Side-chain changes in a minibinder against a Burkholderiales Hpt domain

This site on the Hpt domain-containing protein from Burkholderiales asks a binder to cover aliphatic and aromatic side chains on neighboring helices while accommodating the acidic, basic and hydroxyl groups around them. Burying nonpolar surface generally pays, but polar groups stripped of water need new partners. The structures and outcomes here all come from prediction, with no binding measured.

Target sequence: MSHTSPSEPPIDLQVLPDLTGCDDAMRDEFLADFRVTASESRDMLRQAMDAGDAAALASAAHRIKSSARYMGAMPLGQMSERLEQAGERADLDGARALLAQWHSEWQRVDGFIAGHLGLG

Starting 69-residue minibinder: MSSEEEIVKDVQEMDRTGRRILGRAILRLLREKDESSGDEILEKIAELAKEMEKGDPKKTEELLEKLIQ

Predicted structure:
Amino acid sequence: MSHTSPSEPPIDLQVLPDLTGCDDAMRDEFLADFRVTASESRDMLRQAMDAGDAAALASAAHRIKSSARYMGAMPLGQMSERLEQAGERADLDGARALLAQWHSEWQRVDGFIAGHLGLG
Amino acid sequence: MSSEEEIVKDVQEMDRTGRRILGRAILRLLREKDESSGDEILEKIAELAKEMEKGDPKKTEELLEKLIQ
């Protein structure tokens, strides 16, 4: 690991508006909704891991990879892609380490959205 | 596989947020005044859903701009 400094916010706030043409109010509604989706994905990833179900892990990781990237949460999307690939390989030991990193990034995303929306 | 079957398959691989974003992208596509037939519109939607399922926002934006023309 060559580098540990923070580089950017967990969400690029321009990705969704650039794609959809939405205004700030609509983007903020999507951000609030994404908190729910990401929390559900966290639970699904954990359940798949607990069950040792590599296919379910890959499937759940695939779905959140896409929505995270379209919401502009690019680091979360990248970590979701790594989880998806580990699930596709049935590398559950590797997936467990990746899920810990994914969870940390999820916390960073959720906190960013809460701060952006003035929730705390 | 028909455009309808492709759309359904790709949407089934999306979470709720992904589906909402697809809906907004489709609305952006449909706001353009054009003479496309209903079948041609379905083909555009199928292309869009396929790209969105892959999860590459830059490519999806480029595709949408092309389809809007």
């Amino acid at each position: 690991m060559s580098h540990t400094s923070p580089s950017e916010p967990p969400i690029d706030l321009q990705v969704l508006p650039d794609l959809t043409g939405c205004d700030d109010a609509m983007r903020d509604e999507f951000l609030a909704d994404f908190r729910v989706t990401a929390s559900e994905s966290r639970d699904m990833l954990r359940q798949a891991m607990d069950a040792g179900d590599a296919a379910a892990l890959a499937s759940a990781a695939h779905r959140i990879k896409s929505s995270a990237r379209y919401m502009g949460a690019m680091p979360l999307g990248q970590m979701s892609e790594r989880l998806e690939q580990a699930g596709e390989r049935a590398d559950l030991d590797g997936a467990r380490a990746l899920l810990a990193q994914w969870h940390s990034e999820w916390q960073r995303v959720d906190g960013f959205i809460a701060g952006h929306l003035g929730l705390g | 596989m028909s455009s309808e079957e492709e759309i359904v398959k790709d949407v089934q691989e999306m979470d709720r947020t992904g589906r909402r974003i697809l809906g907004r992208a489709i609305l952006r596509l449909l706001r353009e005044k054009d003479e496309s037939s209903g079948d041609e519109i379905l083909e555009k939607i199928a292309e869009l859903a396929k790209e969105m399922e892959k999860g590459d926002p830059k490519k999806t934006e480029e595709l949408l701009e092309k389809l809007i023309q």

Each mutant is built on the incumbent, the best design so far, and compared with it. All changes are in the binder.

1. M14Y/D15M/D56F is computed to be strongly unfavorable. In the starting binder's loops, Met14 grazes target Arg63, Asp15 hydrogen-bonds to target Ser67, and Asp56 makes a backbone hydrogen bond to target Tyr70. The mutant has no reliable placement on the target. Replacing two loop aspartates with hydrophobic residues may disturb the loops, but the effects cannot be separated.

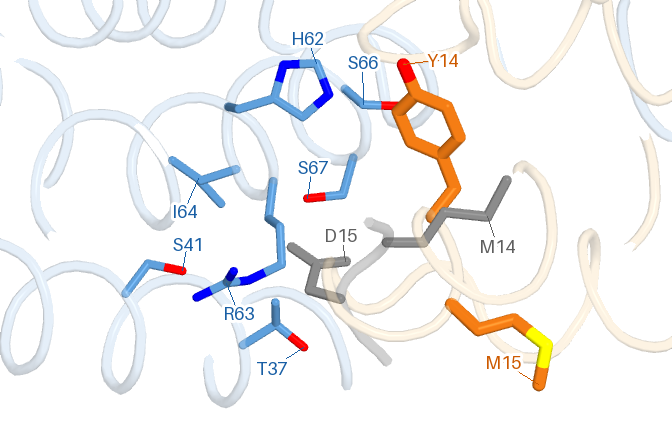
D15M and M14Y on the incumbent's pose, with old side chains gray, new ones orange, and target residues including Thr37, Arg63 and Ser67 blue. Each close-up shows one of several predicted models, with close polar atoms joined by dashes; the description keeps to bonds found in a majority of the models.

2. E13D/G18M/R24E is computed to be favorable. In binder helix 2, Gly18 scarcely reaches target Ser67, whereas Met18 lies against target Ser66, Ser67 and Tyr70. Binder position 24 keeps target Thr20 and Phe30 despite its charge reversal, and position 13 stays peripheral. Elsewhere, binder Glu61 gains target Leu19, binder Asp15 leaves target Arg63, and binder Glu51 and Met52 lose backbone hydrogen bonds. Filling space with a flexible methionine is a plausible source of the gain, though no change is isolated. This mutant becomes the incumbent.

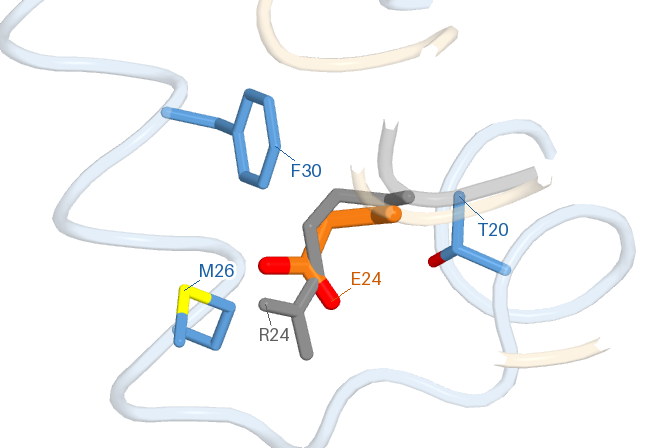
R24E beside target Thr20, Met26 and Phe30.

3. D15S/E53D is computed to be unfavorable by a wide margin. Binder Ser15 keeps the hydrogen bond to target Ser67 but loses the aspartate's packing against target Thr37. Binder position 53 only skims target His62 and Ser66 with either acid. The visible loss is at position 15, although it seems small for so large a penalty.

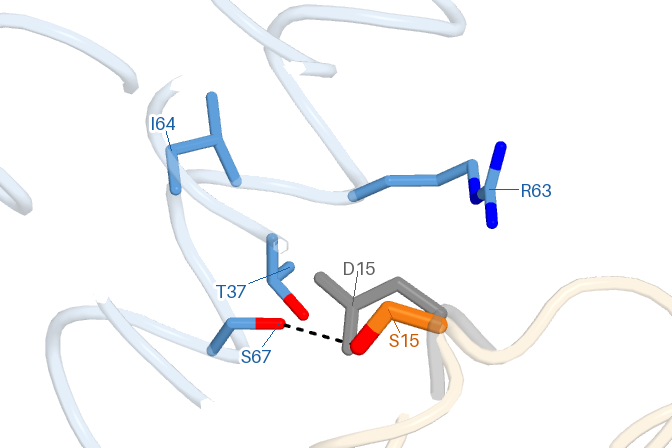
D15S among target Thr37, Arg63, Ile64 and Ser67.

4. R16I/M18F/D56M is computed to be highly unfavorable. The changes remove binder Arg16, which forms a salt bridge with target Asp33, put a rigid ring where binder Met18 meets target Ser66, Ser67 and Tyr70, and again replace binder Asp56. No dependable complex emerges, so lost charge pairing and crowding are only possible explanations.

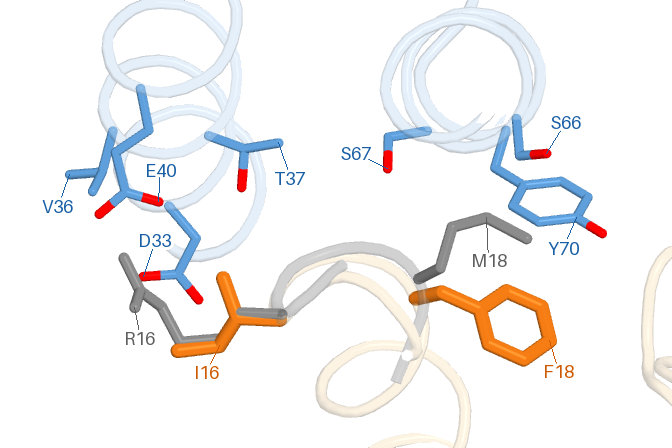
M18F and R16I with target Asp33, Thr37, Ser67 and Tyr70.

5. For D15N/K54W/P57L, the computed effect is strongly unfavorable. In the incumbent, Pro57 begins helix 4 against target Val15, Arg69, Tyr70 and Met74, while binder Lys54 hardly meets target Arg69. The mutant's position is uncertain. Losing the compact proline ring could be responsible, as could neutralizing binder Asp15 or adding a bulky tryptophan.

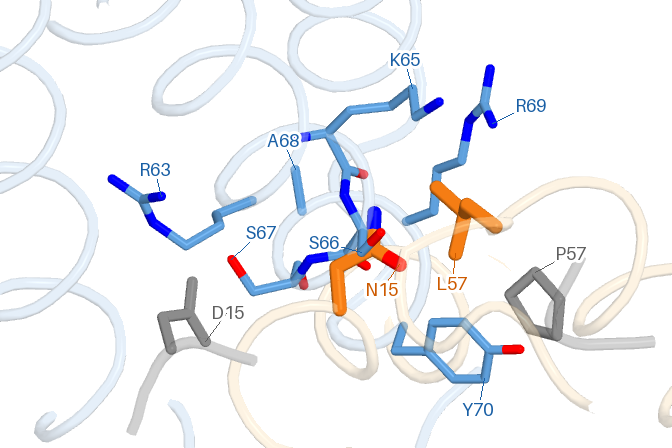
P57L and D15N on the incumbent's pose, near target Ser67, Arg69 and Tyr70.

6. T17A/E24R/E53M is computed to be very unfavorable. Binder Thr17 hydrogen-bonds to target Thr37 and fits against target Phe34, Thr37, Ser67 and Met71; alanine retains only the Thr37 packing. Binder positions 24 and 53 keep their contacts, and binder Arg20 gains contact with target Glu29. The pattern suggests that threonine's combination of hydroxyl and methyl suits this partly polar spot.

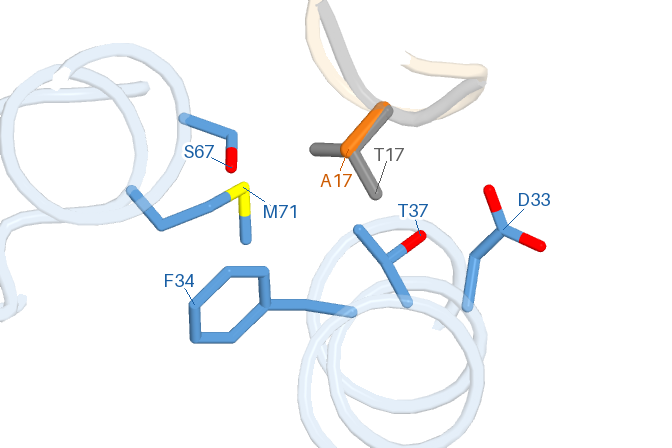
T17A facing target Phe34, Thr37, Ser67 and Met71.

7. T17F/I21F/E61R is computed to be sharply unfavorable. Both new rings find nonpolar partners, including target Phe30 and Tyr70, and binder Arg61 removes a like-charge approach to target Asp18. However, the binder loses the Thr17 hydroxyl, the Asp56 backbone bond to target Tyr70, and the packing of Pro57 on target Val15 and Thr60 on target Leu19. Extra bulk on helix 2 may lever helix 4 away.

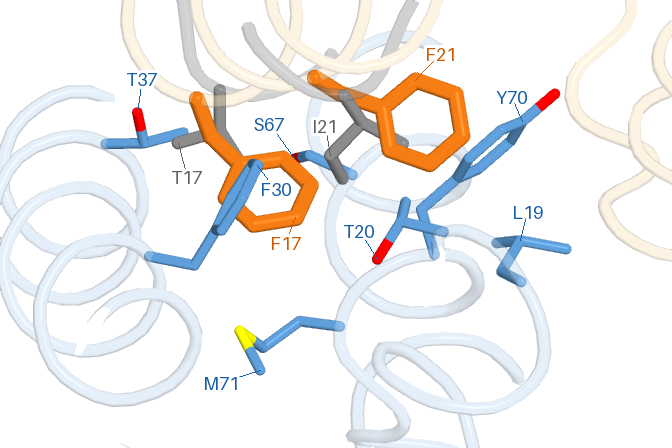
T17F and I21F with target Leu19, Phe30, Tyr70 and Met71.

8. M14F/T60S is computed to be favorable. Binder Ser60 keeps threonine's hydrogen bond and packing with target Tyr70 while giving up target Leu19. Binder Phe14 has no persistent target contact, where methionine brushed target Arg63, and binder Gly55 gains a backbone hydrogen bond to target Arg69. The smaller hydroxyl residue may let the nearby loop settle, but an indirect effect of Phe14 is also possible. Both changes pass into the new incumbent.

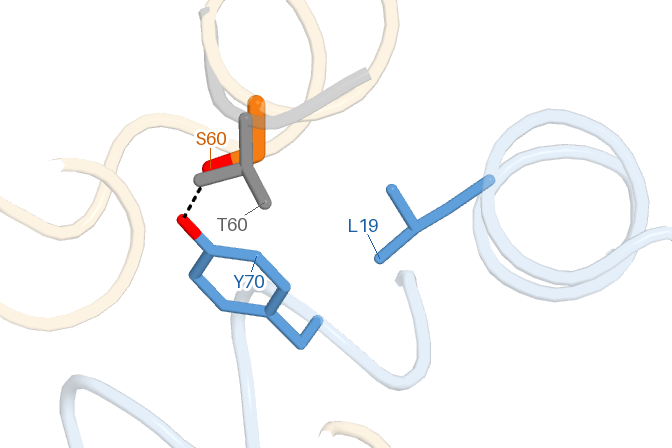
T60S next to target Leu19 and Tyr70.

9. D13P/R16Y/I21H is computed to be heavily unfavorable. Binder Asp13 and Arg16 make only glancing contacts in this incumbent, but Ile21 sits among target Leu16, Phe30, Tyr70 and Met71. The mutant cannot be placed with confidence. A polar imidazole probably suits that oily patch poorly, and proline may also restrict the binder loop.

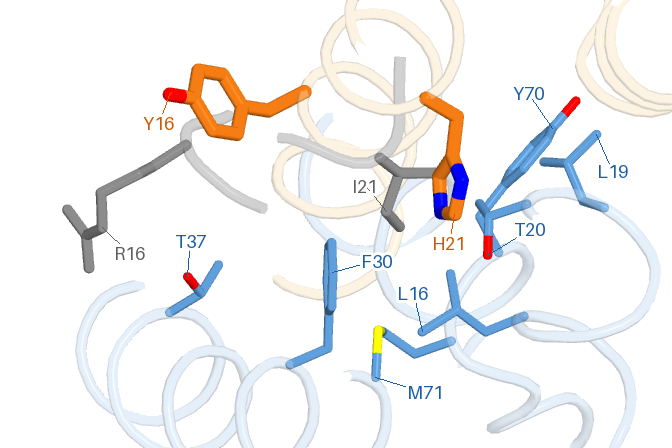
I21H and R16Y on the incumbent's pose, with target Leu16, Phe30, Thr37 and Tyr70.

10. The pair D15T/R16S is computed to be unfavorable. Binder Thr15 preserves the contacts with target Thr37 and Ser67 and adds target Arg63, while binder position 16 stays marginal. Binder Met52 gains a backbone bond to target Tyr70. These contacts do not explain the decline.

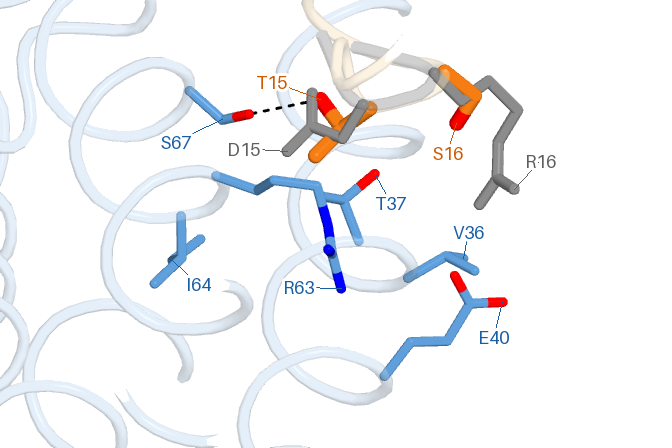
D15T and R16S near target Val36, Thr37, Arg63 and Ser67.

11. D10Y/M52F is computed to be about neutral, and the incumbent stays. Binder position 10, in helix 1, has no lasting contact with the target in either form. Binder Phe52 rests on target Tyr70 as methionine does, suggesting that either large nonpolar side chain can serve there.

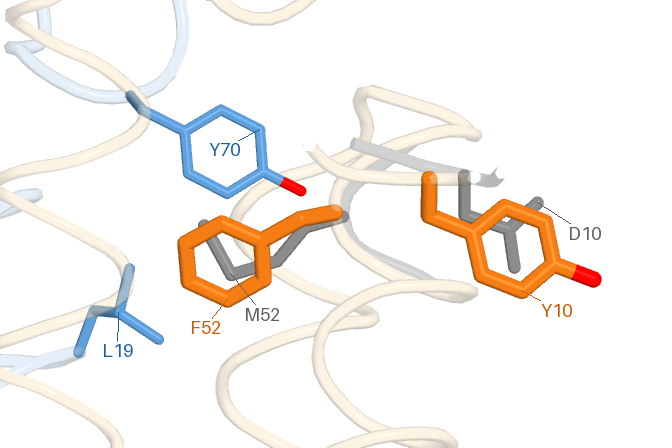
M52F and D10Y, shown with target Leu19 and Tyr70.

12. I21V/M52V is computed to be strongly unfavorable. Binder Val21, a carbon shorter than isoleucine, loses target Met71 but keeps target Leu16, Phe30 and Tyr70. Binder Val52 still touches target Tyr70 and adds a backbone bond to it. Thinner packing around that tyrosine, or valine's low helix propensity, could account for the cost.

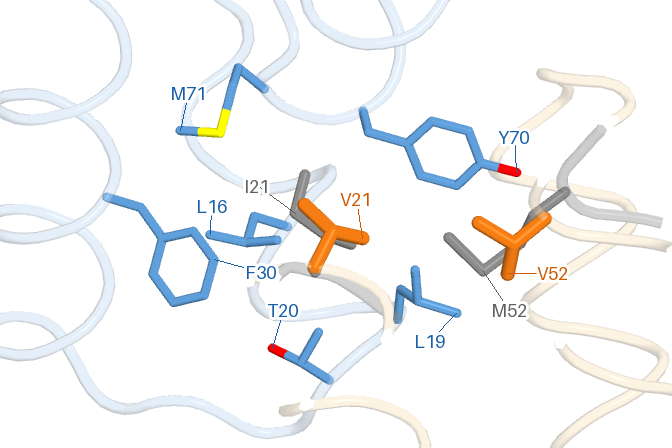
I21V and M52V around target Leu16, Phe30, Tyr70 and Met71.

13. With R20T/A25K/L64K, the computed result is highly unfavorable. In the incumbent, Arg20 forms salt bridges with target Glu29 and Asp33 and lies on target Phe30. Binder Leu64 covers target Leu19, and binder Ala25 just reaches target Thr20. The mutant finds no trustworthy binding arrangement, perhaps because it loses those salt bridges while placing lysines at formerly nonpolar positions.

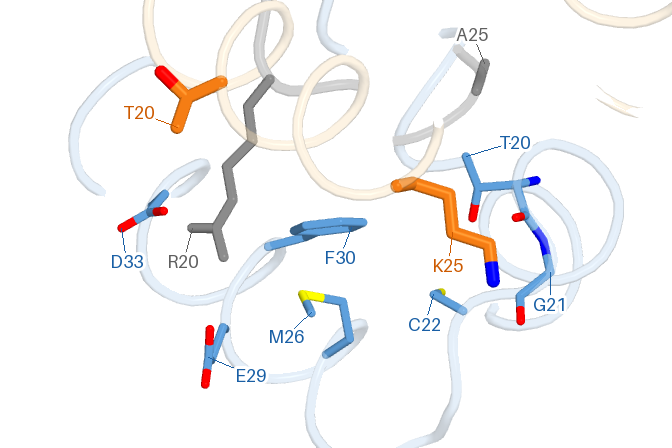
R20T and A25K with target Thr20, Glu29, Phe30 and Asp33.

14. R20Q/D56F is computed to be very unfavorable. Glutamine lacks the charge that binder Arg20 offers target Glu29 and Asp33, and phenylalanine may reshape the binder loop whose backbone bonds to target Tyr70. The predicted complex is too uncertain to distinguish these explanations.

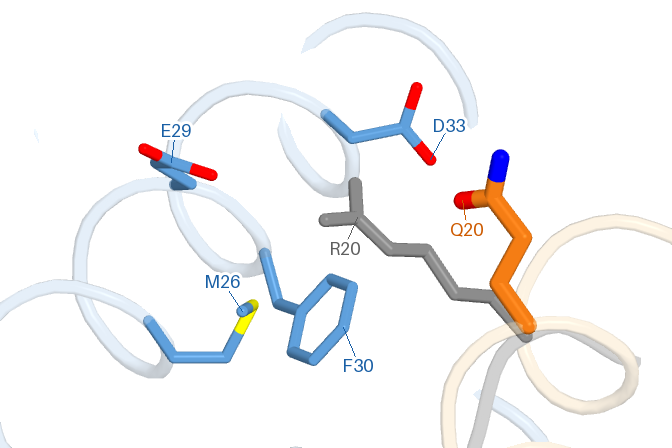
R20Q opposite target Met26, Glu29, Phe30 and Asp33.

15. R16Q/M18A is computed to be unfavorable. Binder Ala18 keeps target Ser67 but no longer reaches target Ser66 or Tyr70. Binder position 16 remains at the fringe, and binder Met52 gains a backbone bond to target Tyr70. The result fits a space-filling role for Met18, though the lost arginine charge may contribute.

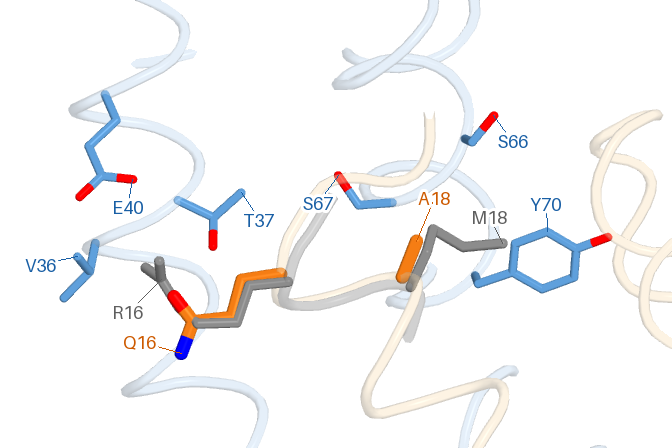
M18A and R16Q beside target Thr37, Ser66, Ser67 and Tyr70.

16. Q12K/I21V is computed to be essentially neutral and is not carried forward. Binder position 12 stays off the interface, Val21 again loses target Met71, and binder Met52 gains a backbone bond to target Tyr70. Since valine is tolerated here, the penalty in mutant 12 more likely reflects M52V or the two valines together.

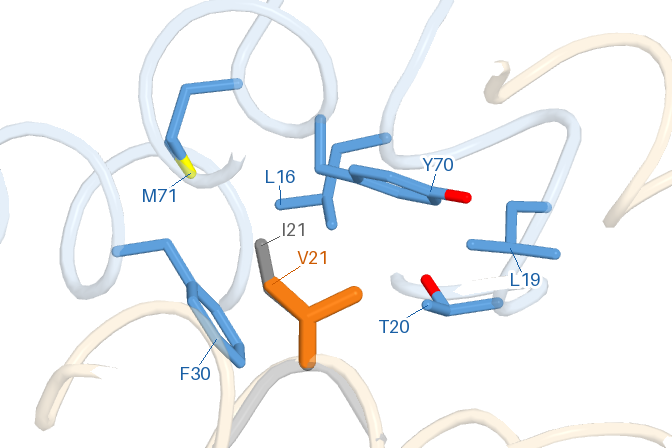
I21V among target Leu16, Phe30, Tyr70 and Met71.

17. D13E/A25G is computed to be strongly unfavorable. Binder Asp13 only brushes target His62 and Arg63, and Ala25 is similarly marginal at target Thr20, so contacts do not explain why the mutant lacks a reliable placement. Glu13 was compatible with the starting complex, which casts suspicion on glycine destabilizing binder helix 2.

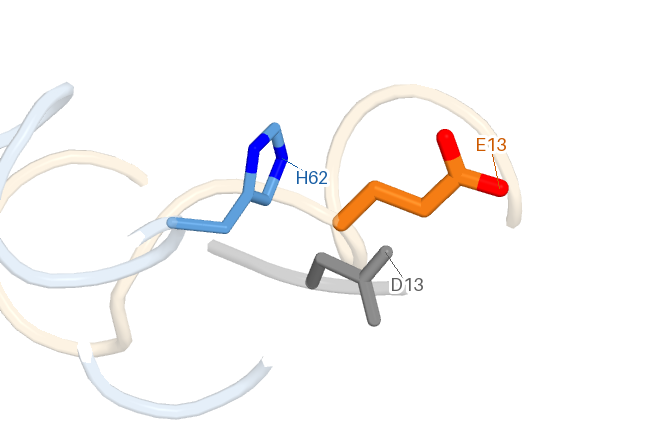
D13E on the incumbent's pose, near target His62.

The best design overall is mutant 8, which carries E13D/M14F/G18M/R24E/T60S. It is computed to be favorable relative to the start, and its interface is predicted with confidence.

Final sequence: MSSEEEIVKDVQDFDRTMRRILGEAILRLLREKDESSGDEILEKIAELAKEMEKGDPKKSEELLEKLIQ

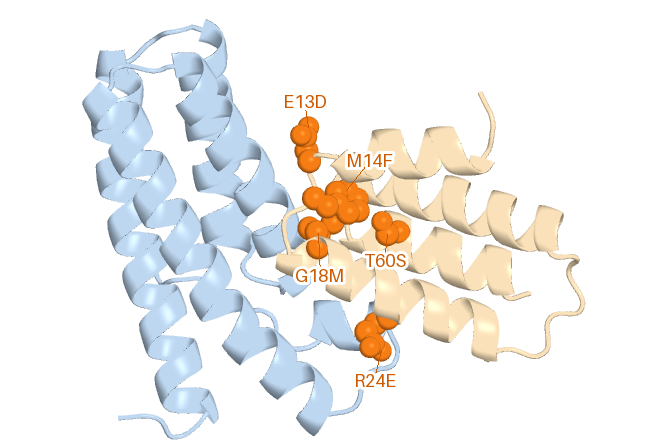
The final complex, with the target pale blue, the binder pale orange and the side chains that differ from the start as orange spheres.

The predictions favor a binder whose helix 2 covers the target's nonpolar patch with medium-sized side chains, although preferences at single positions are inferred from combined changes. Binder Thr17 supplies a hydroxyl for target Thr37, Met18 reaches target Tyr70, and Ile21 fits among target Leu16, Phe30, Tyr70 and Met71. At the polar margins, the favored binder has Asp15 for target Ser67, a positive Arg20 for target Glu29 and Asp33, and Arg28 for the backbone of target Asp18 and Leu19.

The predictions also favor surrounding target Tyr70 with a large nonpolar residue at binder position 52, the backbone of Asp56, a compact Pro57 and a small hydroxyl residue at 60, while binder Leu64 covers target Leu19. They disfavor combinations that put aromatic rings at binder positions 17, 18 or 21, trim 17 or 18 to alanine, or replace Asp15, Arg16, Arg20, Ala25, Asp56 or Pro57.